# Recognizing the helices and loops of a PRD domain

The PRD domain protein EF_0829/AHA_3910 from Morganellaceae presents a mixed surface, with nonpolar helical side chains flanked by loops bearing acidic groups. A small helical binder had to cover the former while giving the latter a reason to part with water. All structures and binding effects described here came from computation, and none was measured.

Target sequence, possibly one domain of the protein: MVKNNLEPMEVTKELLLTISDRLKEIGSYTTNIQQQMMESHVKAMVLRAKTGELLPAVDKSLFTDISLESMQLAEQIINMLPGLAIEEAWLLSVHFEIARANS

Starting binder, 63 residues: MEKSRAVYYLFSPLENLNPEDFREYMESLSKRGKLFKRIADALEDVGFPKEKKEIIKEVKKKV

Every mutation was made in the binder, on the best design so far, called the parent sequence. Each variant was compared with that parent.

## Trial 1: A42V

A42, in helix 3, had no steady contact with the target. With valine there, the design was predicted to bind about as well as before. V42 reached target L62, but the added nonpolar contact brought no evident gain, and the parent sequence stayed.

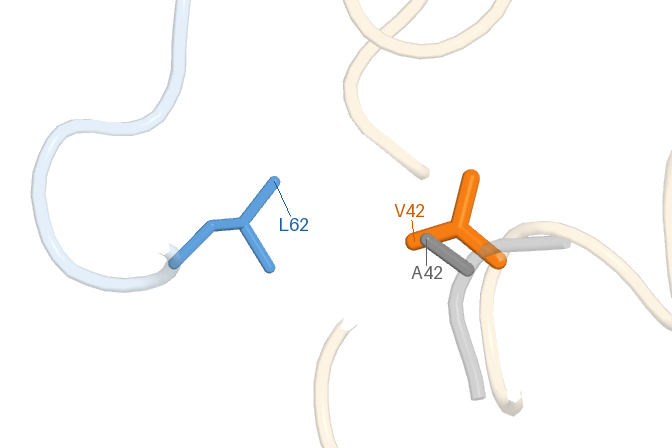
A42V beside target L62, with the old side chain gray, the new one orange and target residues blue. Here and below, any dashes link polar atoms that lie close in one sampled model; only those that persist from model to model count as bonds in the text.

## Trial 2: K3G, Y9R, L10M and E44L

In helix 1, Y9 hydrogen-bonded to target E53 and lay against L55 and P56, while L10 rested on target L91, V94 and H95. K3 and E44 had no steady partners. The variant was predicted to bind better and became the parent sequence.

R9 formed a salt bridge with target E53 and still covered P56. M10 kept the leucine's partners and added target H41. G3 grazed the target's A57–D59 loop, and L44 stayed out of contact. Charge pairing and methionine's flexible reach plausibly helped, although neither was tested alone.

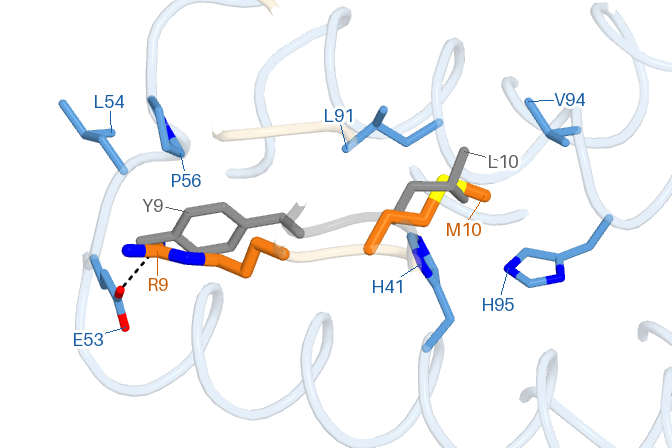
L10M and Y9R with target H41, E53, P56, L91, V94 and H95.

## Trial 3: E2Y, G3K, A6G and K34N

E2 and G3 brushed the target loop around A57, A6 sat on target P56 and V58, and K34 leaned on target D65. Together the mutations were predicted to bind worse. Y2 and K3 found no steady partner, while G6 and N34 barely reached the target. Losing alanine's methyl group and a positive charge near D65 may both have cost something.

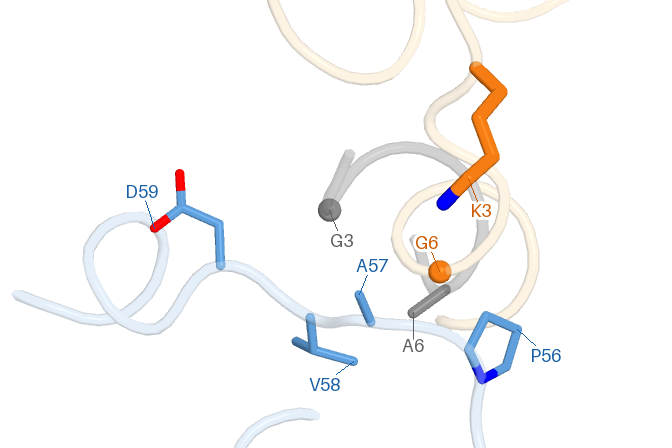
A6G and G3K beside target P56, A57, V58 and D59.

## Trial 4: A6P

Proline alone replaced the helix 1 alanine that lay against target P56 and V58. This design was predicted to bind far worse, and no reliable binding arrangement emerged. Proline lacks the backbone NH used in helical hydrogen bonds and may have distorted the helix where it met the target.

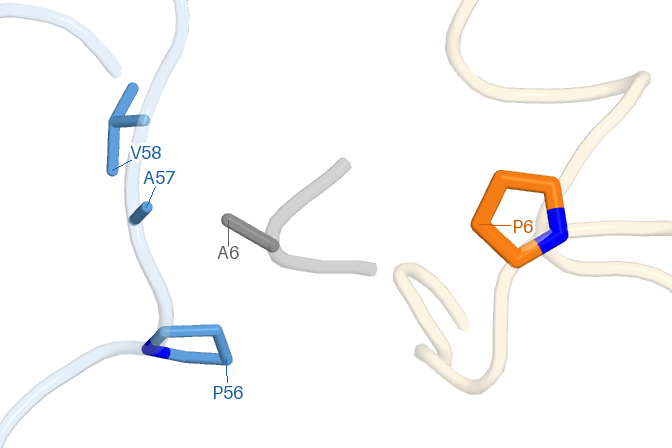
A6P, laid onto the parent's pose, near target P56, A57 and V58.

## Trial 5: M10Y, P13S, D21I and R32N

M10 occupied the patch around target H95, P13 touched target M37 and S40, and D21 met target I33. R32, in a loop, formed a salt bridge with target E97. The combination was predicted to bind worse.

Y10 added hydrogen bonds to target H95 and the L91 backbone, and I21 still met I33. N32 traded the salt bridge for hydrogen bonds to target E97 and the D65 backbone. S13 made only glancing contact, and binder R5 left target P56. The new hydrogen bonds apparently did not repay the losses, perhaps because they merely replaced bonds to water.

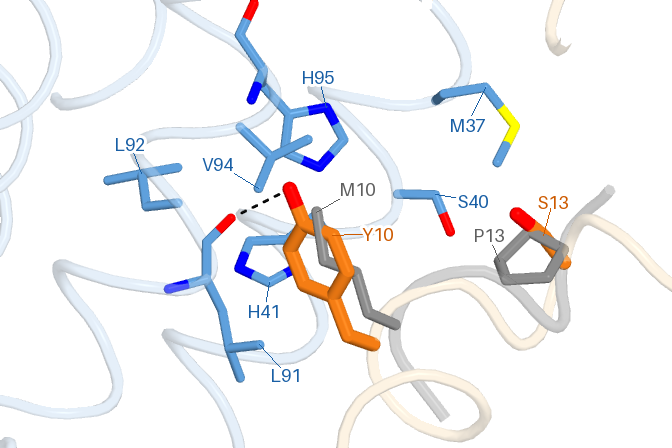
M10Y and P13S among target M37, S40, H41, L91, V94 and H95.

## Trial 6: L35V

L35, in helix 3, lay against target I66 and E97. The valine variant was predicted to bind worse. V35 touched target D65 and I66 but no longer E97, suggesting that it was too short to span the gap. Valine's lower helix propensity may have contributed.

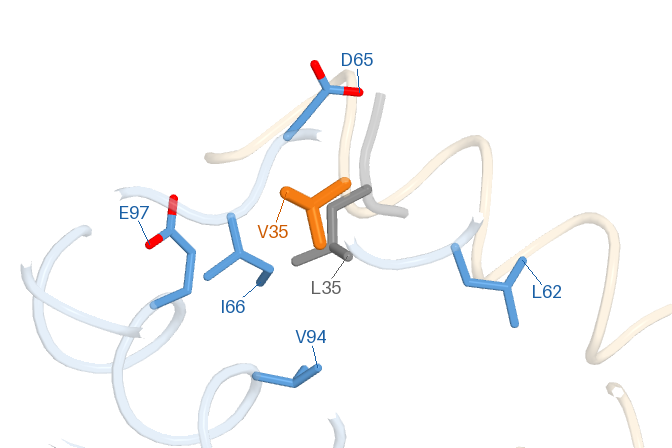
L35V with target L62, D65, I66, V94 and E97.

## Trial 7: R38L

R38, also in helix 3, rested on target L62, hydrogen-bonded to T64 and formed a salt bridge with D65. With leucine, the design was predicted to bind far worse. Only the L62 contact survived, and binder L35 and I39 lost their packing too. Arginine's charged tip probably anchored this helix to the target loop.

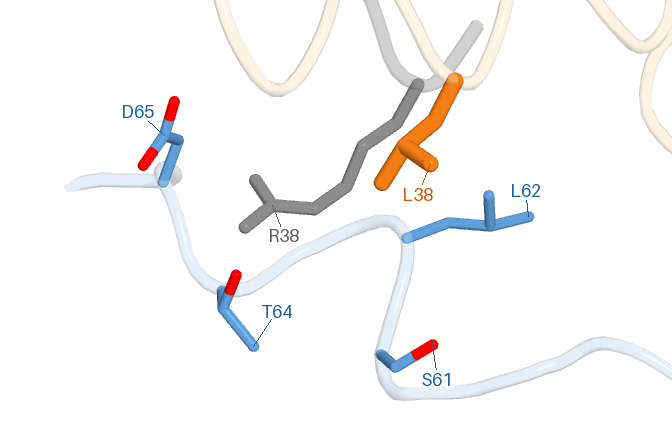
R38L beside target S61, L62, T64 and D65.

## Trial 8: E2Y, G3E, Y25S and K34Q

Y25, in helix 2, covered target I33, Q34, M37 and I98. E2 and G3 skimmed the target's A57 region, and K34 touched target D65. The variant was predicted to bind far worse, with no dependable pose. Removing the broad aromatic ring was a plausible cause, but so was bringing a carboxylate near target D59.

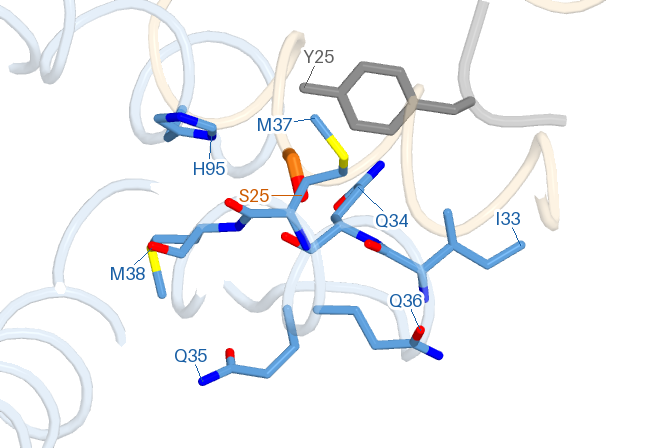
Y25S, laid onto the parent's pose, near target I33, Q34, M37 and H95.

## Trial 9: G3N, R9V, M10I and Y25S

These mutations replaced the glycine near target D59, the arginine paired with E53, the methionine on H95 and the tyrosine over M37. The result was predicted to bind far worse and could not be placed confidently. Valine could not form the salt bridge, and serine offered little nonpolar surface, so several attachments probably weakened at once.

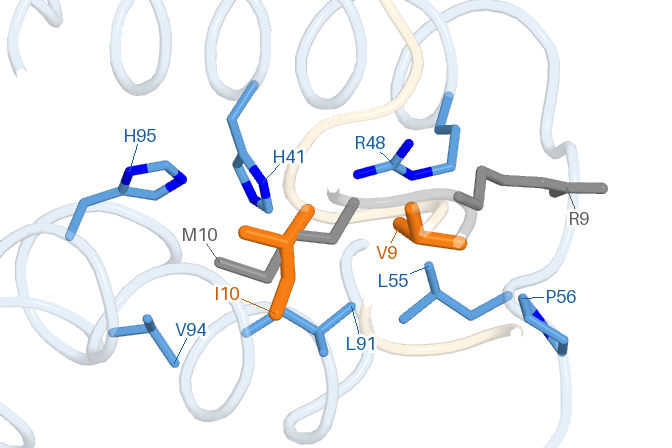
M10I and R9V with target H41, L55, P56, L91, V94 and H95.

## Trial 10: R38F

Phenylalanine replaced the arginine that engaged target L62, T64 and D65. It was predicted to bind far worse. F38 kept only L62, binder L35 exchanged target I66 and E97 for V94, and binder R32 lost target A101. Like leucine, the ring supplied packing without polar bonds, strengthening the inference that this position needed arginine's charged, hydrogen-bonding end.

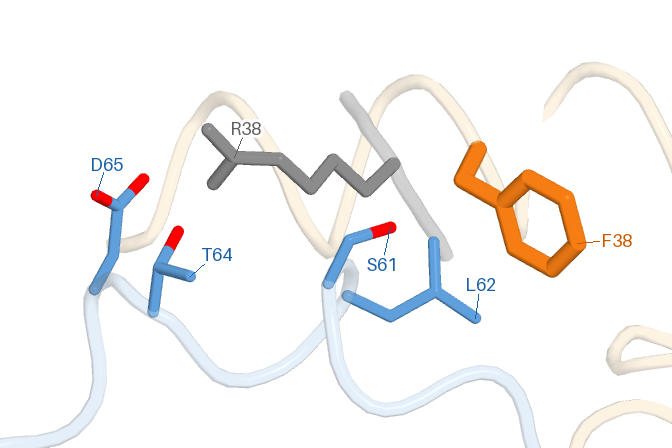
R38F beside target S61, L62, T64 and D65.

## Trial 11: E2A, A6I, R9N and Y25H

E2 lightly touched target A57, A6 and R9 both met target P56, and R9 also paired with E53. Y25 covered the target patch around M37. This set was predicted to bind far worse, leaving the pose uncertain. Isoleucine may have crowded the loop, asparagine gave up the charge, and histidine was smaller and more polar than tyrosine. Their shares could not be separated.

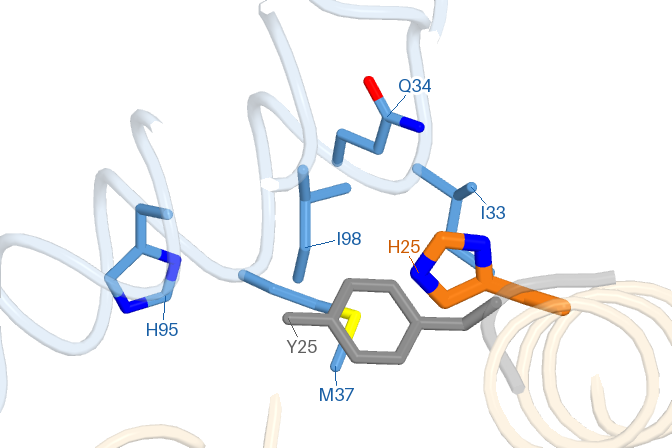
Y25H with target I33, Q34, M37, H95 and I98.

## Trial 12: E2G, V7A, L14H and R32W

E2 and V7 grazed target A57 and L62, respectively. L14 rested on target M37, and R32 met target E97 and A101. The variant was predicted to bind far worse and adopted a different pose. W32 lay on target I66, V94 and E97, while the other new residues had no steady partners. A polar residue at 14 or the bulk of tryptophan could have displaced the binder.

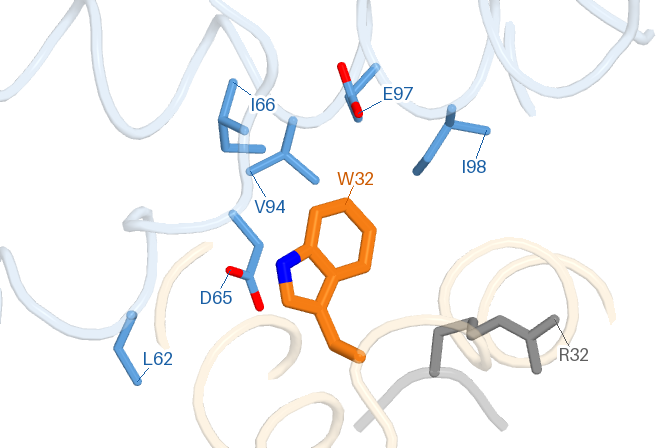
R32W, with the old binder laid onto the new pose, near target I66, V94 and E97.

## Trial 13: V7Y

V7, in helix 1, only brushed target L62. Tyrosine there was predicted to bind far worse. Y7 gained no steady contact, and the pose shifted. Binder F11 reached target M37, but binder M10, K31 and K34 lost target H95, A101 and D65, respectively. The ring may have been too large for the original arrangement.

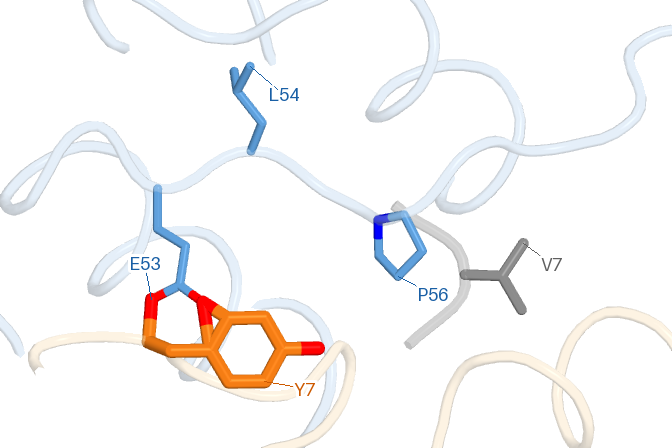
V7Y, with the old binder laid onto the new pose, near target E53, L54 and P56.

## Trial 14: A6D, M10Q, D21Q and K34L

A6 and M10 faced the largely nonpolar target surface formed by P56, V58, L91 and V94. D21 touched target I33, and K34 touched target D65. The design was predicted to bind far worse. It settled in a different pose, where Q10 grazed target M9 and the other new residues lacked steady contacts. Burying polar groups at 6 and 10 was probably costly.

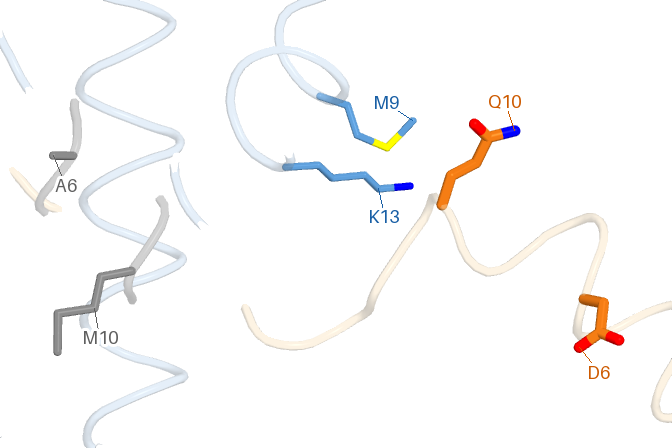
M10Q and A6D, with the old binder laid onto the new pose, near target M9 and K13.

## Trial 15: Y8K

Y8, in helix 1, had no steady target partner. The lysine variant was predicted to bind better and became the parent sequence.

K8 made no steady contact either. Elsewhere, binder G3 gained a backbone-to-backbone hydrogen bond with target D59, and binder A6 reached target L91. Binder R38 lost its hydrogen bond to target T64, and binder I39 left target V94. The benefit seemed indirect, perhaps a subtle reseating of helix 1, but the contacts did not establish its cause.

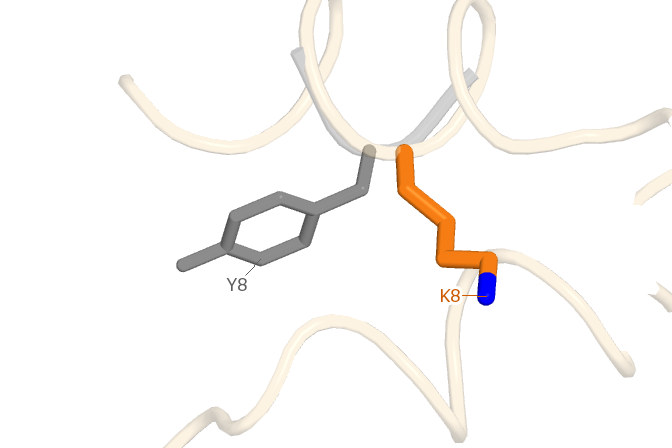
Y8K, with no target residue close enough to be drawn.

## Trial 16: A6P

In the new parent sequence, A6 nestled against target P56 and L91. Proline was again predicted to bind far worse. The binder took another pose, with P6 out of steady contact, consistent with a need for regular helical backbone here.

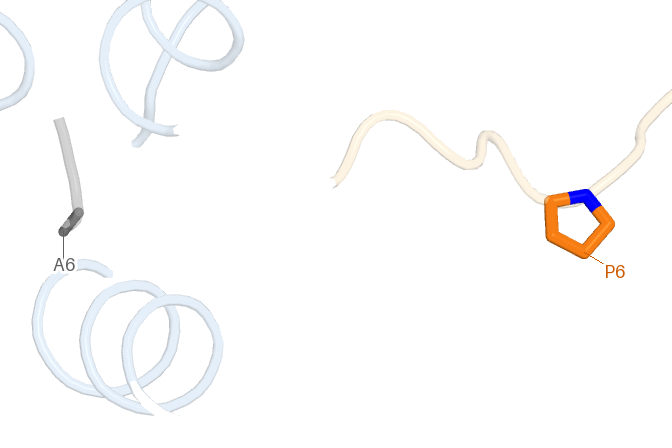
A6P, with the old binder laid onto the new pose and no target residue close enough to be drawn.

## Trial 17: S4N, R5I, R32L and K61S

S4 grazed target A57 and L62, R5 lay on target P56, and binder K61 had no steady partner. R32 touched target A101 and paired with E97, close to the like charge of R100. The variant was predicted to bind about equally well, so the parent sequence was kept.

N4 also brushed target D59, I5 kept P56, and L32 lay on target E97 and I98. Binder S28 gained packing on target Q34, while binder A6, K34 and L35 each lost a partner. New packing and relief from repulsion by R100 may have offset the lost salt bridge.

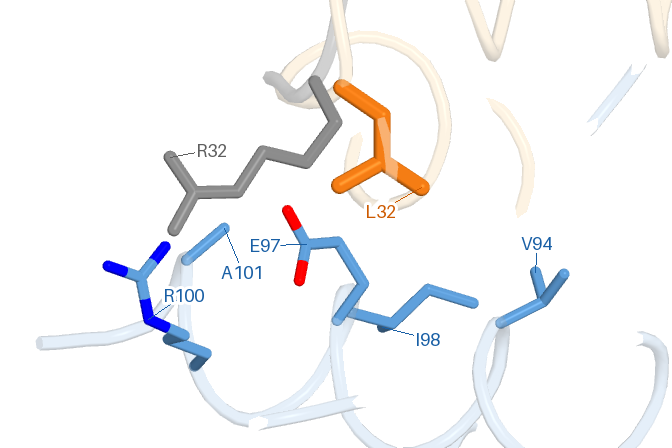
R32L with target V94, E97, I98, R100 and A101.

## Trial 18: L14D

L14, in helix 1, rested on target M37. Aspartate was predicted to bind far worse, and no trustworthy pose remained. A carboxylate against methionine would shed water without gaining a charged partner, which probably explained the loss and agreed with the earlier variant containing L14H.

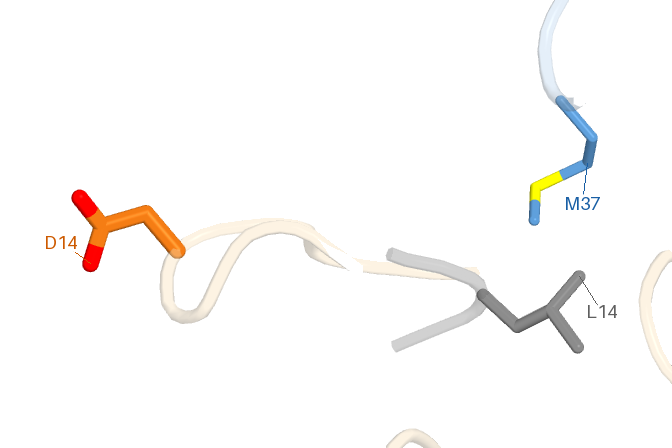
L14D, laid onto the parent's pose, beside target M37.

## What the predictions favored

The best design came from trial 15 and carried K3G, Y8K, Y9R, L10M and E44L. It was predicted to bind far better than the start, with a confidently modelled interface.

Final sequence: MEGSRAVKRMFSPLENLNPEDFREYMESLSKRGKLFKRIADALLDVGFPKEKKEIIKEVKKKV

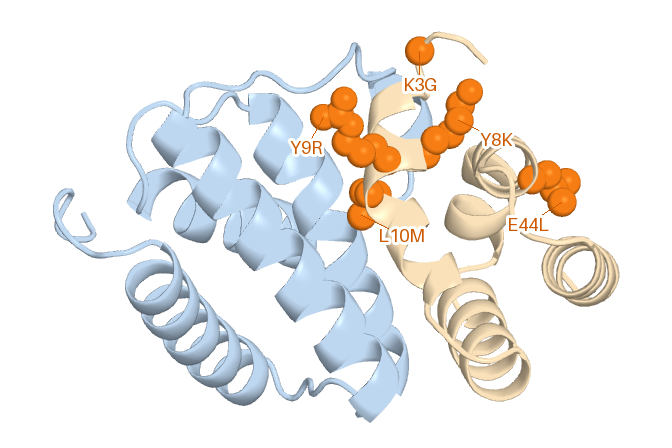
The final complex, with the target pale blue, the binder pale orange and side chains that differ from the start as orange spheres.

The predictions favored nonpolar packing bordered by charge pairs. Single mutations gave the clearest support for binder R38 against target D65, L14 on M37, L35 between I66 and E97, and A6 beside P56. Combined mutations suggested flexible M10 among target H41, L91 and H95, aromatic Y25 over M37 and I98, R9 opposite E53, and small G3 beside D59. Away from the interface, lysine was preferred to tyrosine at binder position 8, while the salt bridge from R32 appeared replaceable.

Among binder positions, the predictions disfavored proline at 6, a large ring at 7, a negative charge at 14, a shorter side chain at 35 and a purely nonpolar one at 38.